The target is the bacterial high frequency lysogenization protein HflD homolog: MNEQLHNRTMAFAGILQAIAQVQYLARHGESDTDELAASLHTILVTDPETPADVYQDKAGLHKGYQLVLNQLGDSSQKDVEITRYLVGILALERKLARSNSGLSMLAERINQVNRQLHHFAITDEQVIANLASIYSDIISNLGPKIQISGNPLCLQRPIVQQKIRALLLAAMRSAVLWRQLGGKRRHLVFARKAILDTAKKSLTL

The starting binder is a nanobody, numbered sequentially along its chain: QVQLQESGGGLVQAGGSLRLSCAASGNTSSPNNVGWYRQAPGKEREFVAAIELWIPPQYADSVKGRFTISRDNAKNTVYLQMNSLKPEDTAVYYCASGGYEYWGQGTQVTVSS

Predicted starting complex, target first:
């Protein structure tokens, strides 16, 4: 197996894993605690030794890999909303990559969250609120804001808004890794078979 | 102002090891993009290794497998562990950060055959 393609597809699945949760929260106002924790944890891995270090065994990339198959495969029922969120994340990531000040502020704020975890769980409301504020203060100002569609009764709730922003930050984290591993938008159009084959193998394991 | 100070250089025989340190001081906001560069006599400064937020460390091909970059955020210090040193690794080693606006004064590494 091509190791770089494997790791790149894993990072791409990480983006989609976080985005799937954003969509579910926006529509239903609920989240699976283990799935949420797994995606948010990736944000806190600031200095991984390998790409695999970002996605621990408990990270749960299963839904992300399923979305790779659905969105890049021959399915007639592709989710346009997921594509719109993905495009928005990739656009914001390109802006972040060019912002040395943004990267420095991000690193400092994440280190503060890591110290907070000595006393709190990653899914405690104050930790989620802190992660959400990092997205709002640093990421959402880099470019066009990502418009989240869903049930207004869910979207008006502060905890839902905070979880969504924290998950958008997790999507950004995986997008940074995806690009550094050579991920390009053209691969999603012209080189889909290799990505799909890799995702299928990862789902059977 | 951020100040960068390299240390840990010296004379070592081929096959030996050294650990360089890059300590940051000054402003409370530490640069998160830190790189090591080296300059041999008569040559241009060249990239050695870098550590950046959220991605694995990057290495020049000439040092992959022999050098390891790491950081201790509590001490605002970045390390370059250099193993299996070769005479061609002889150079002044510099650390740099902040979009490469901040550079240390350099530390000499000499690898004898």
């Amino acid at each position: 197996m091509n190791e770089q393609l494997h790791n790149r597809t894993m990072a791409f699945a990480g983006i989609l894993q976080a985005i799937a949760q954003v969509q579910y929260l926006a529509r239903h106002g609920e989240s699976d605690t283990d799935e949420l924790a797994a995606s948010l944890h990736t944000i806190l891995v600031t200095d991984p030794e390998t790409p695999a270090d970002v996605y621990q065994d408990k990270a749960g990339l299963h839904k992300g890999y399923q979305l790779v198959l659905n969105q890049l495969g021959d399915s007639s029922q592709k989710d346009v909303e997921i594509t719109r969120y993905l495009v928005g994340i990739l656009a914001l990531e390109r802006k972040l990559a060019r912002s040395n000040s943004g990267l420095s502020m991000l690193a400092e704020r994440i280190n503060q969250v890591n110290r907070q975890l000595h006393h709190f769980a990653i899914t405690d409301e104050q930790v989620i609120a802190n992660l959400a504020s990092i997205y709002s203060d640093i990421i959402s100002n880099l470019g066009p804001k990502i418009q989240i569609s869903g049930n207004p009764l869910c979207l008006q709730r502060p905890i839902v808004q905070q979880k969504i922003r924290a998950l958008l930050l997790a999507a950004m984290r995986s997008a940074v890794l995806w690009r550094q591993l050579g991920g390009k938008r053209r691969h999603l159009v012209f080189a889909r078979k290799a990505i799909l084959d890799t995702a299928k193998k990862s789902l059977t394991l | 102002q951020v100040q960068l100070q390299e240390s840990g250089g010296g004379l070592v025989q081929a096959g030996g090891s050294l650990r360089l340190s890059c300590a940051a001081s000054g402003n409370t906001s530490s640069p998160n993009n830190v790189g090591w560069y080296r300059q041999a006599p008569g040559k241009e400064r060249e990239f050695v290794a870098a550590i950046e937020l959220w991605i694995p460390p990057q290495y020049a091909d000439s040092v992959k497998g022999r050098f390891t970059i790491s950081r201790d955020n509590a001490k605002n210090t970045v390390y370059l562990q250099m193993n299996s040193l070769k005479p061609e690794d002889t150079a002044v080693y510099y650390c740099a950060s902040g979009g490469y606006e901040y550079w240390g004064q350099g530390t000499q590494v000499t690898v004898s055959s």

The site combines target helices with a loop running from Val45 to Thr50. The binder's CDR2 makes most of the initial contact: Leu53 and Trp54 lie against the target's Leu106 and Ile110, and Trp54 also hydrogen-bonds to the target's Ile43, Thr46 and Arg173. The binder's framework Arg71 forms a salt bridge with the target's Asp47. Every structure and every effect on binding here is computed, not measured.

What happens with arginine in place of Glu52 and valine in place of Pro56, both in CDR2?

Prediction: The pair ranks higher and is carried forward. Glu52 only grazed the target's Thr46 and Asp47, whereas arginine hydrogen-bonds to the target's Ala97 backbone. Val56 keeps proline's contacts with the target's Thr50 and Pro51 and adds a backbone hydrogen bond to its Gln180. Removing an acid near Asp47 may also help, though neither substitution can be credited alone.

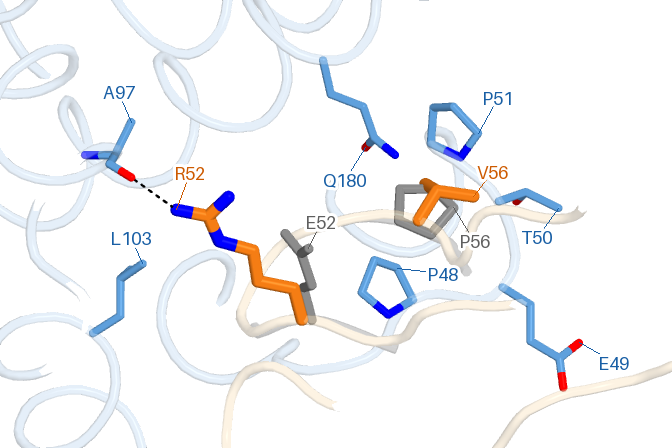
Binder substitutions Glu52 to arginine and Pro56 to valine near target Ala97, Pro51 and Gln180, with old side chains gray, new ones orange and target residues blue. Here and below, any dashes link polar atoms that lie close in one sampled model; a bond that most other predictions lack is treated as absent in the text.

How does CDR2 take glutamine in place of Ile55?

Prediction: The calculation favors it, making this the best design so far. Both side chains lie against the target's Val176 and Gln180, so local contacts do not explain the gain. Elsewhere, the binder's Asn32 gains a hydrogen bond to the target's Ser104, and its Pro57 meets the target's Glu49.

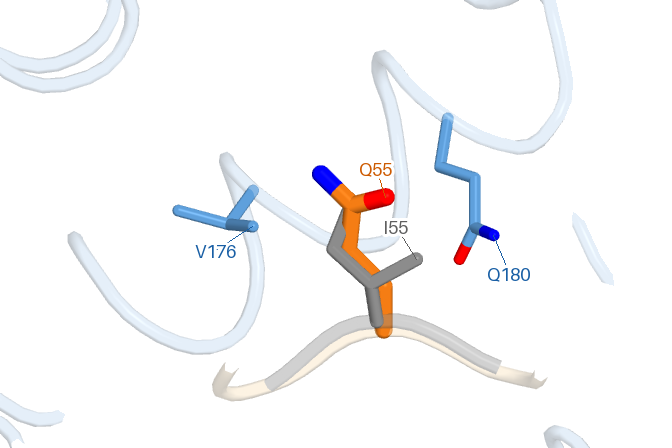
Glutamine in place of binder Ile55, beside target Val176 and Gln180.

What about asparagine in place of Thr28 in CDR1, with serine in place of Val56?

Prediction: This step ranks far lower and is dropped. Binder position 28 skims the target's Glu108 either way. Ser56 loses valine's packing on the target's Thr50 and Pro51 and the bond to its Gln180, and the binder shifts. Serine may be too small and polar for this spot.

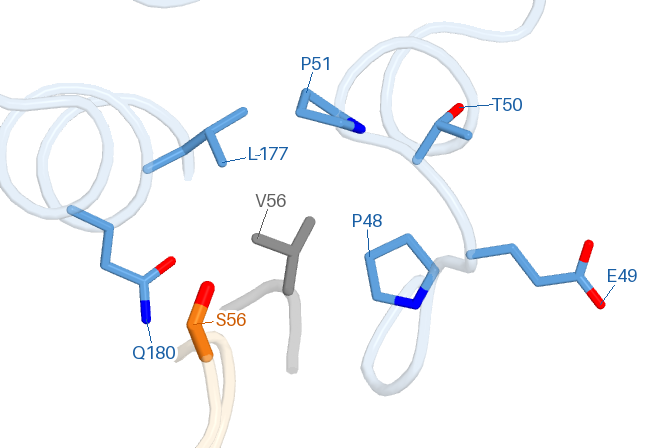
Serine in place of binder Val56, near target Thr50, Pro51 and Gln180.

How does CDR1 fare with methionine in place of Asn32?

Prediction: It is strongly disfavored, so asparagine stays. Asn32 rested on the target's Leu103 and hydrogen-bonded to its Ser104. Methionine merely brushes the target's Pro48 and Glu49 in a shifted pose, and the binder's Arg52 loses its hydrogen bond. A polar group here probably helps hold the binder in position.

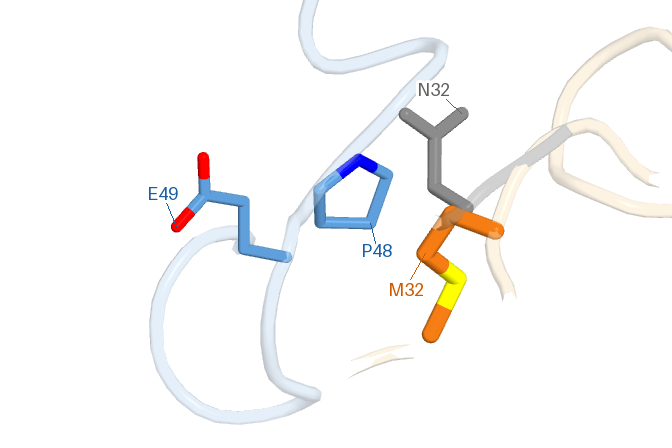
Methionine in place of binder Asn32 near target Pro48 and Glu49, with the old binder laid onto the new pose.

Suppose CDR2 takes aspartate in place of Ile51 and phenylalanine in place of Leu53, while CDR3 takes lysine in place of Gly98 and arginine in place of Gly99?

Prediction: The set ranks lower and is not kept. Ile51 packed against the target's Asp47, and aspartate puts a like charge there, a plausible cost. Phe53 keeps leucine's partners. In CDR3, Arg99 reaches the target's Asn100 while Lys98 finds no lasting contact. The binder's Asn32 and Arg52 both lose hydrogen bonds.

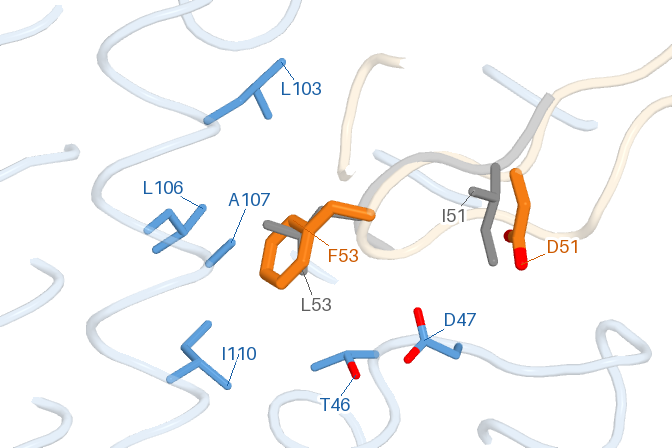
Binder substitutions Ile51 to aspartate and Leu53 to phenylalanine, near target Asp47, Leu106 and Ile110.

What follows from glutamine in place of Thr28 and, in CDR2, isoleucine in place of Pro57?

Prediction: The calculation disfavors the pair, and both are discarded. Pro57 lay against the target's Glu49 and Thr28 grazed its Glu108, but neither replacement holds a contact, and the pose moves. Isoleucine has little to offer an acidic neighbor, which may contribute.

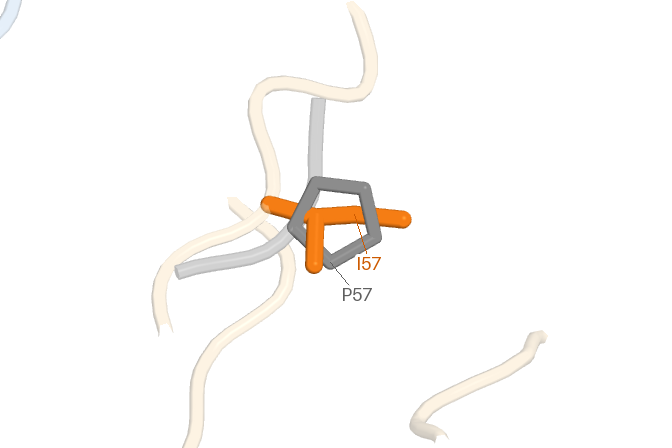
Isoleucine in place of binder Pro57, with the old binder laid onto the new pose and no target residue close enough to draw.

Where does arginine in place of Ile51, with aspartate in place of Trp54, leave the design?

Prediction: It ranks far lower, and the best design so far stands. Trp54 nestled among the target's Ile43, Leu106, Ile110, Leu169, Met172, Arg173 and Val176. Aspartate touches only the target's Thr50, Arg51 makes no stable contact, and the binder sits differently. A small charged group is probably a poor tenant for that largely hydrophobic pocket.

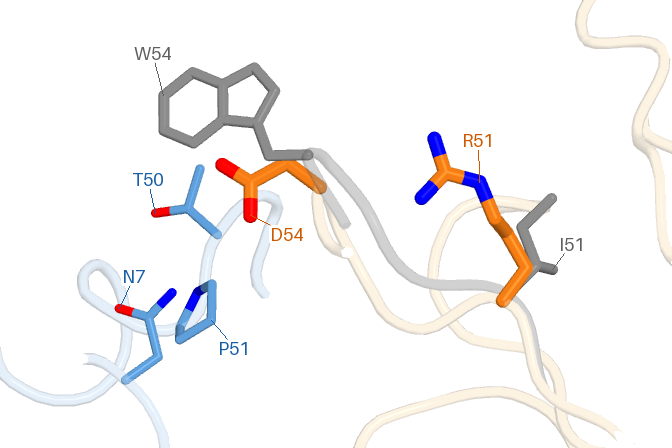
Binder substitutions Trp54 to aspartate and Ile51 to arginine near target Asn7, Thr50 and Pro51, with the old binder laid onto the new pose.

What comes of valine in place of Arg52 and tyrosine in place of Val56?

Prediction: The pair is heavily disfavored and set aside. Val52 cannot make arginine's hydrogen bond to the target's Ala97. Tyr56 keeps the bond to the target's Gln180 and reaches its Leu177 and Leu181, but the binder's Asn32 loses its hold. Extra packing apparently does not repay these losses.

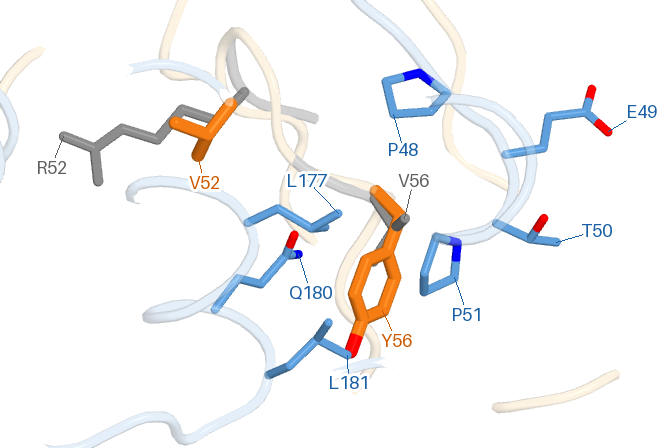
Binder substitutions Val56 to tyrosine and Arg52 to valine, with target Pro51, Leu177, Gln180 and Leu181.

What does glycine in place of Ser29 do in CDR1?

Prediction: The ranking is essentially unchanged, and serine stays. Either residue only skims the target's Glu108, so this side chain seems to contribute little.

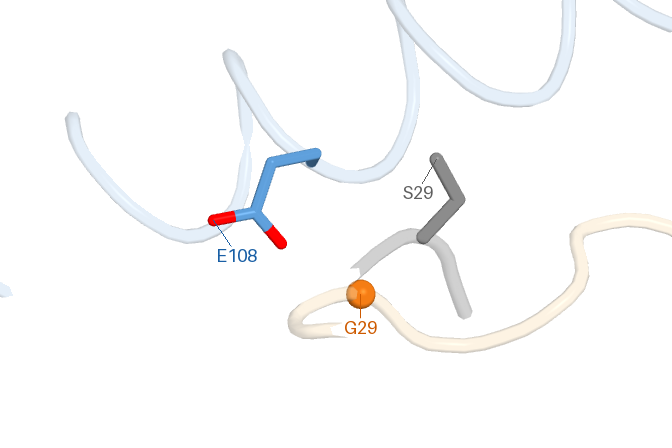
Glycine in place of binder Ser29, near target Glu108.

What if CDR1 takes alanine in place of both Ser29 and Ser30, with leucine in place of Arg52 and arginine in place of Leu53?

Prediction: This step ranks much lower and is not adopted. Arg53 gains a salt bridge to the target's Asp47 but gives up leucine's packing on its Thr46, Leu106 and Ile110. Leu52 loses the bond to the target's Ala97, and the alanines hardly engage. The new ion pair seems a poor trade for those contacts.

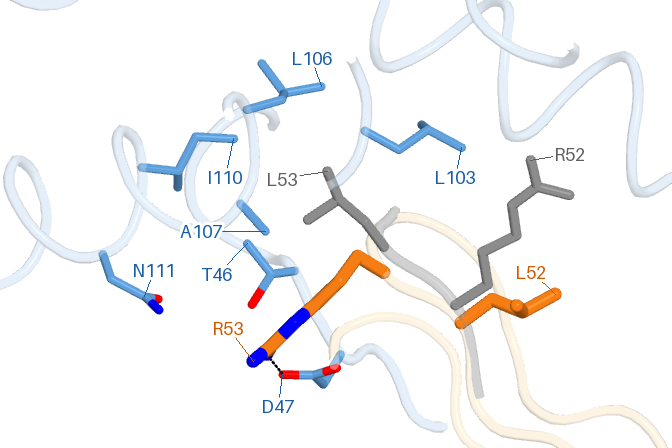
Binder substitutions Leu53 to arginine and Arg52 to leucine, near target Asp47, Leu106 and Ile110.

How about glycine in place of Ser29 together with lysine in place of Pro57?

Prediction: The calculation favors this pair, which becomes the best design so far. Proline only packed on the target's Glu49. Lysine forms a salt bridge with it, touches the target's Asp47 and makes a backbone hydrogen bond with its Pro48. The binder's Tyr59 also bonds to Glu49. Since Gly29 alone was neutral, the gain probably comes from lysine, whose charge and free backbone NH suit this acidic loop.

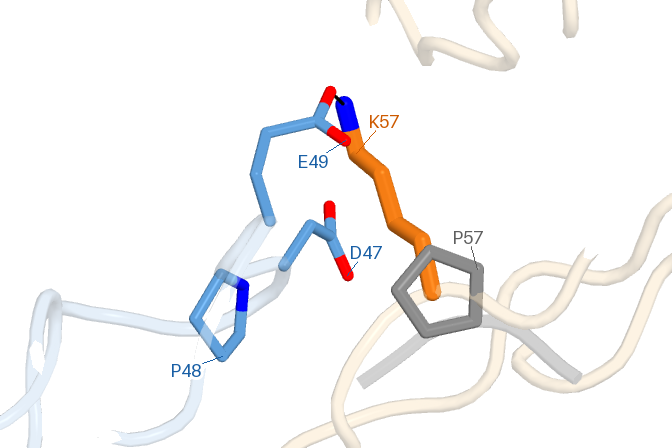
Lysine in place of binder Pro57, beside target Asp47, Pro48 and Glu49.

What is the effect of serine in place of Thr28 and alanine in place of Ser30?

Prediction: The design ranks far lower and is abandoned. No reliable pose emerges, so new contacts cannot be read. In the best design so far, Thr28 has no stable partner, but Ser30 hydrogen-bonds to the target's Glu108. Losing that hydroxyl may matter.

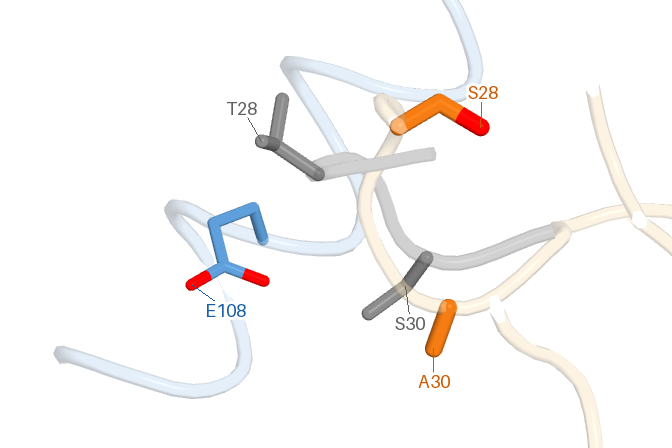
Binder substitutions Ser30 to alanine and Thr28 to serine near target Glu108, with the variant laid onto the earlier design's pose.

What happens with arginine in place of Ser30, alanine in place of Arg52, isoleucine in place of Leu53 and threonine in place of Val56?

Prediction: The combination is strongly disfavored, and none of it is kept. Ile53 retains leucine's partners, but the hydrogen bonds from binder positions 30 and 52 to the target's Glu108 and Ala97 disappear. The pose shifts, carrying Thr56 from the target's Thr50 and Pro51 to its Ala97 and Leu103. No single cause can be separated out.

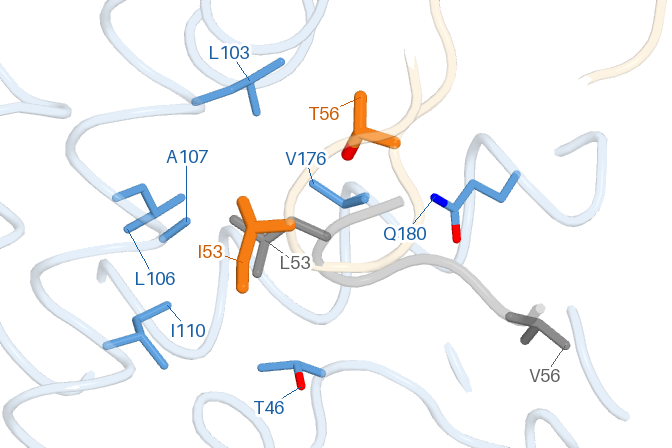
Binder substitutions Leu53 to isoleucine and Val56 to threonine, with target Thr46, Leu103, Leu106 and Ala107.

And if CDR1 takes serine in place of Thr28, threonine in place of Pro31, tyrosine in place of Asn32 and aspartate in place of Asn33?

Prediction: This set ranks higher and is carried forward. Ser28 hydrogen-bonds to the target's Asn111, where threonine had no partner. Tyr32 packs along the target's Asn100, Leu103 and Ser104, bonding to Asn100, while the binder's Gly29 backbone takes over the bond to Ser104. Thr31 and Asp33 make no lasting contact. The credit is shared, but tyrosine, unlike methionine, offers a hydrogen-bonding group along with its bulk.

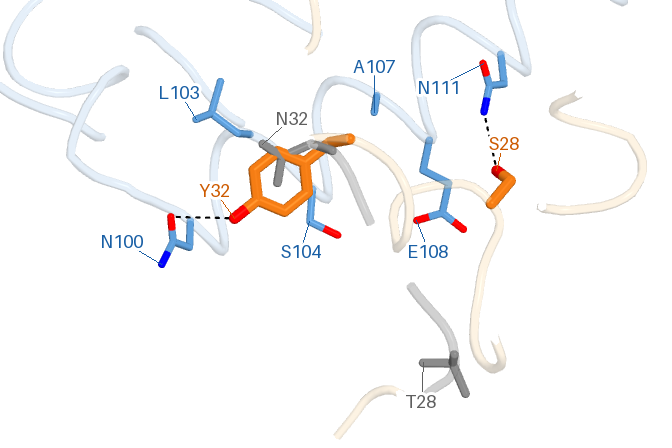
Binder substitutions Asn32 to tyrosine and Thr28 to serine, near target Asn100, Leu103, Ser104 and Asn111.

What results from glutamine in place of Ser28 and, in CDR2, methionine in place of Arg52, isoleucine in place of Trp54 and lysine in place of Tyr59?

Prediction: The calculation disfavors it by a wide margin, and it is dropped. No dependable pose is found. The replaced residues had bonded to the target's Asn111, Ala97 and Glu49 and filled its hydrophobic pocket. Isoleucine is nonpolar but probably too small to stand in for tryptophan, though any of these substitutions could contribute.

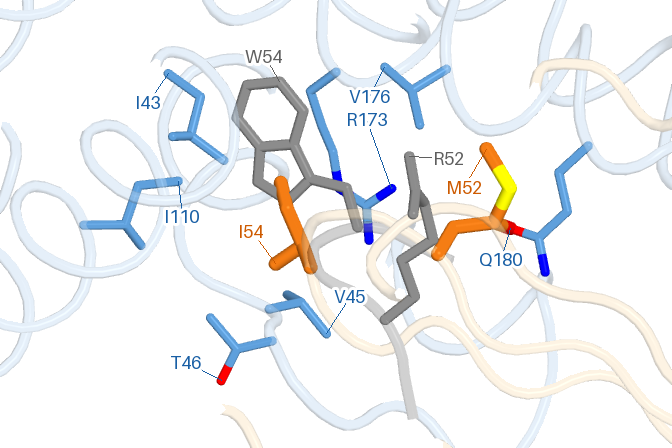
Binder substitutions Trp54 to isoleucine and Arg52 to methionine, near target Ile43, Ile110, Arg173 and Val176.

The best design overall comes from the step that introduced Tyr32, and it ranks far above the start, with a confidently predicted interface: QVQLQESGGGLVQAGGSLRLSCAASGNSGSTYDVGWYRQAPGKEREFVAAIRLWQVKQYADSVKGRFTISRDNAKNTVYLQMNSLKPEDTAVYYCASGGYEYWGQGTQVTVSS

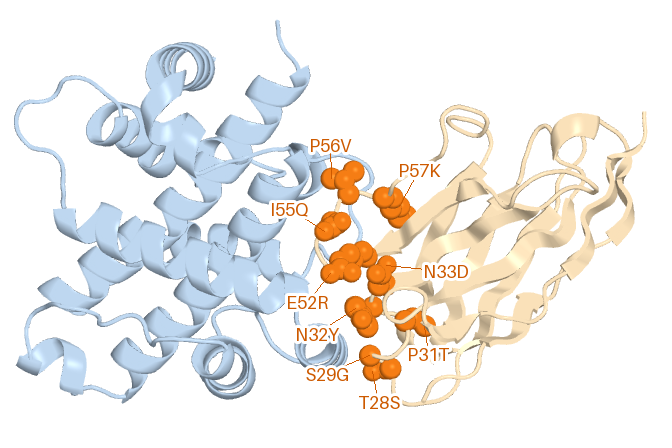
The whole final complex, target pale blue and binder pale orange, with side chains that differ from the start as orange spheres.

What, then, does this target want? The predictions favor a large aromatic, Trp54, in the pocket around the target's Ile43, Ile110 and Val176, with nonpolar Leu53 beside it. They favor Arg52 reaching the target's Ala97 backbone, Gln55 against its Gln180 and compact Val56 on its Pro51. The target's acidic loop is best met by Lys57, Tyr59 and Arg71. Along the target helix from Asn100 to Asn111, they favor hydrogen-bonding side chains such as Ser28 and Tyr32.

They disfavor methionine at binder position 32, and designs that put a charge at 51 or 53 or give up Ser30, Arg52, Trp54 or Val56. Those latter warnings come from combined substitutions, so each position's share remains uncertain.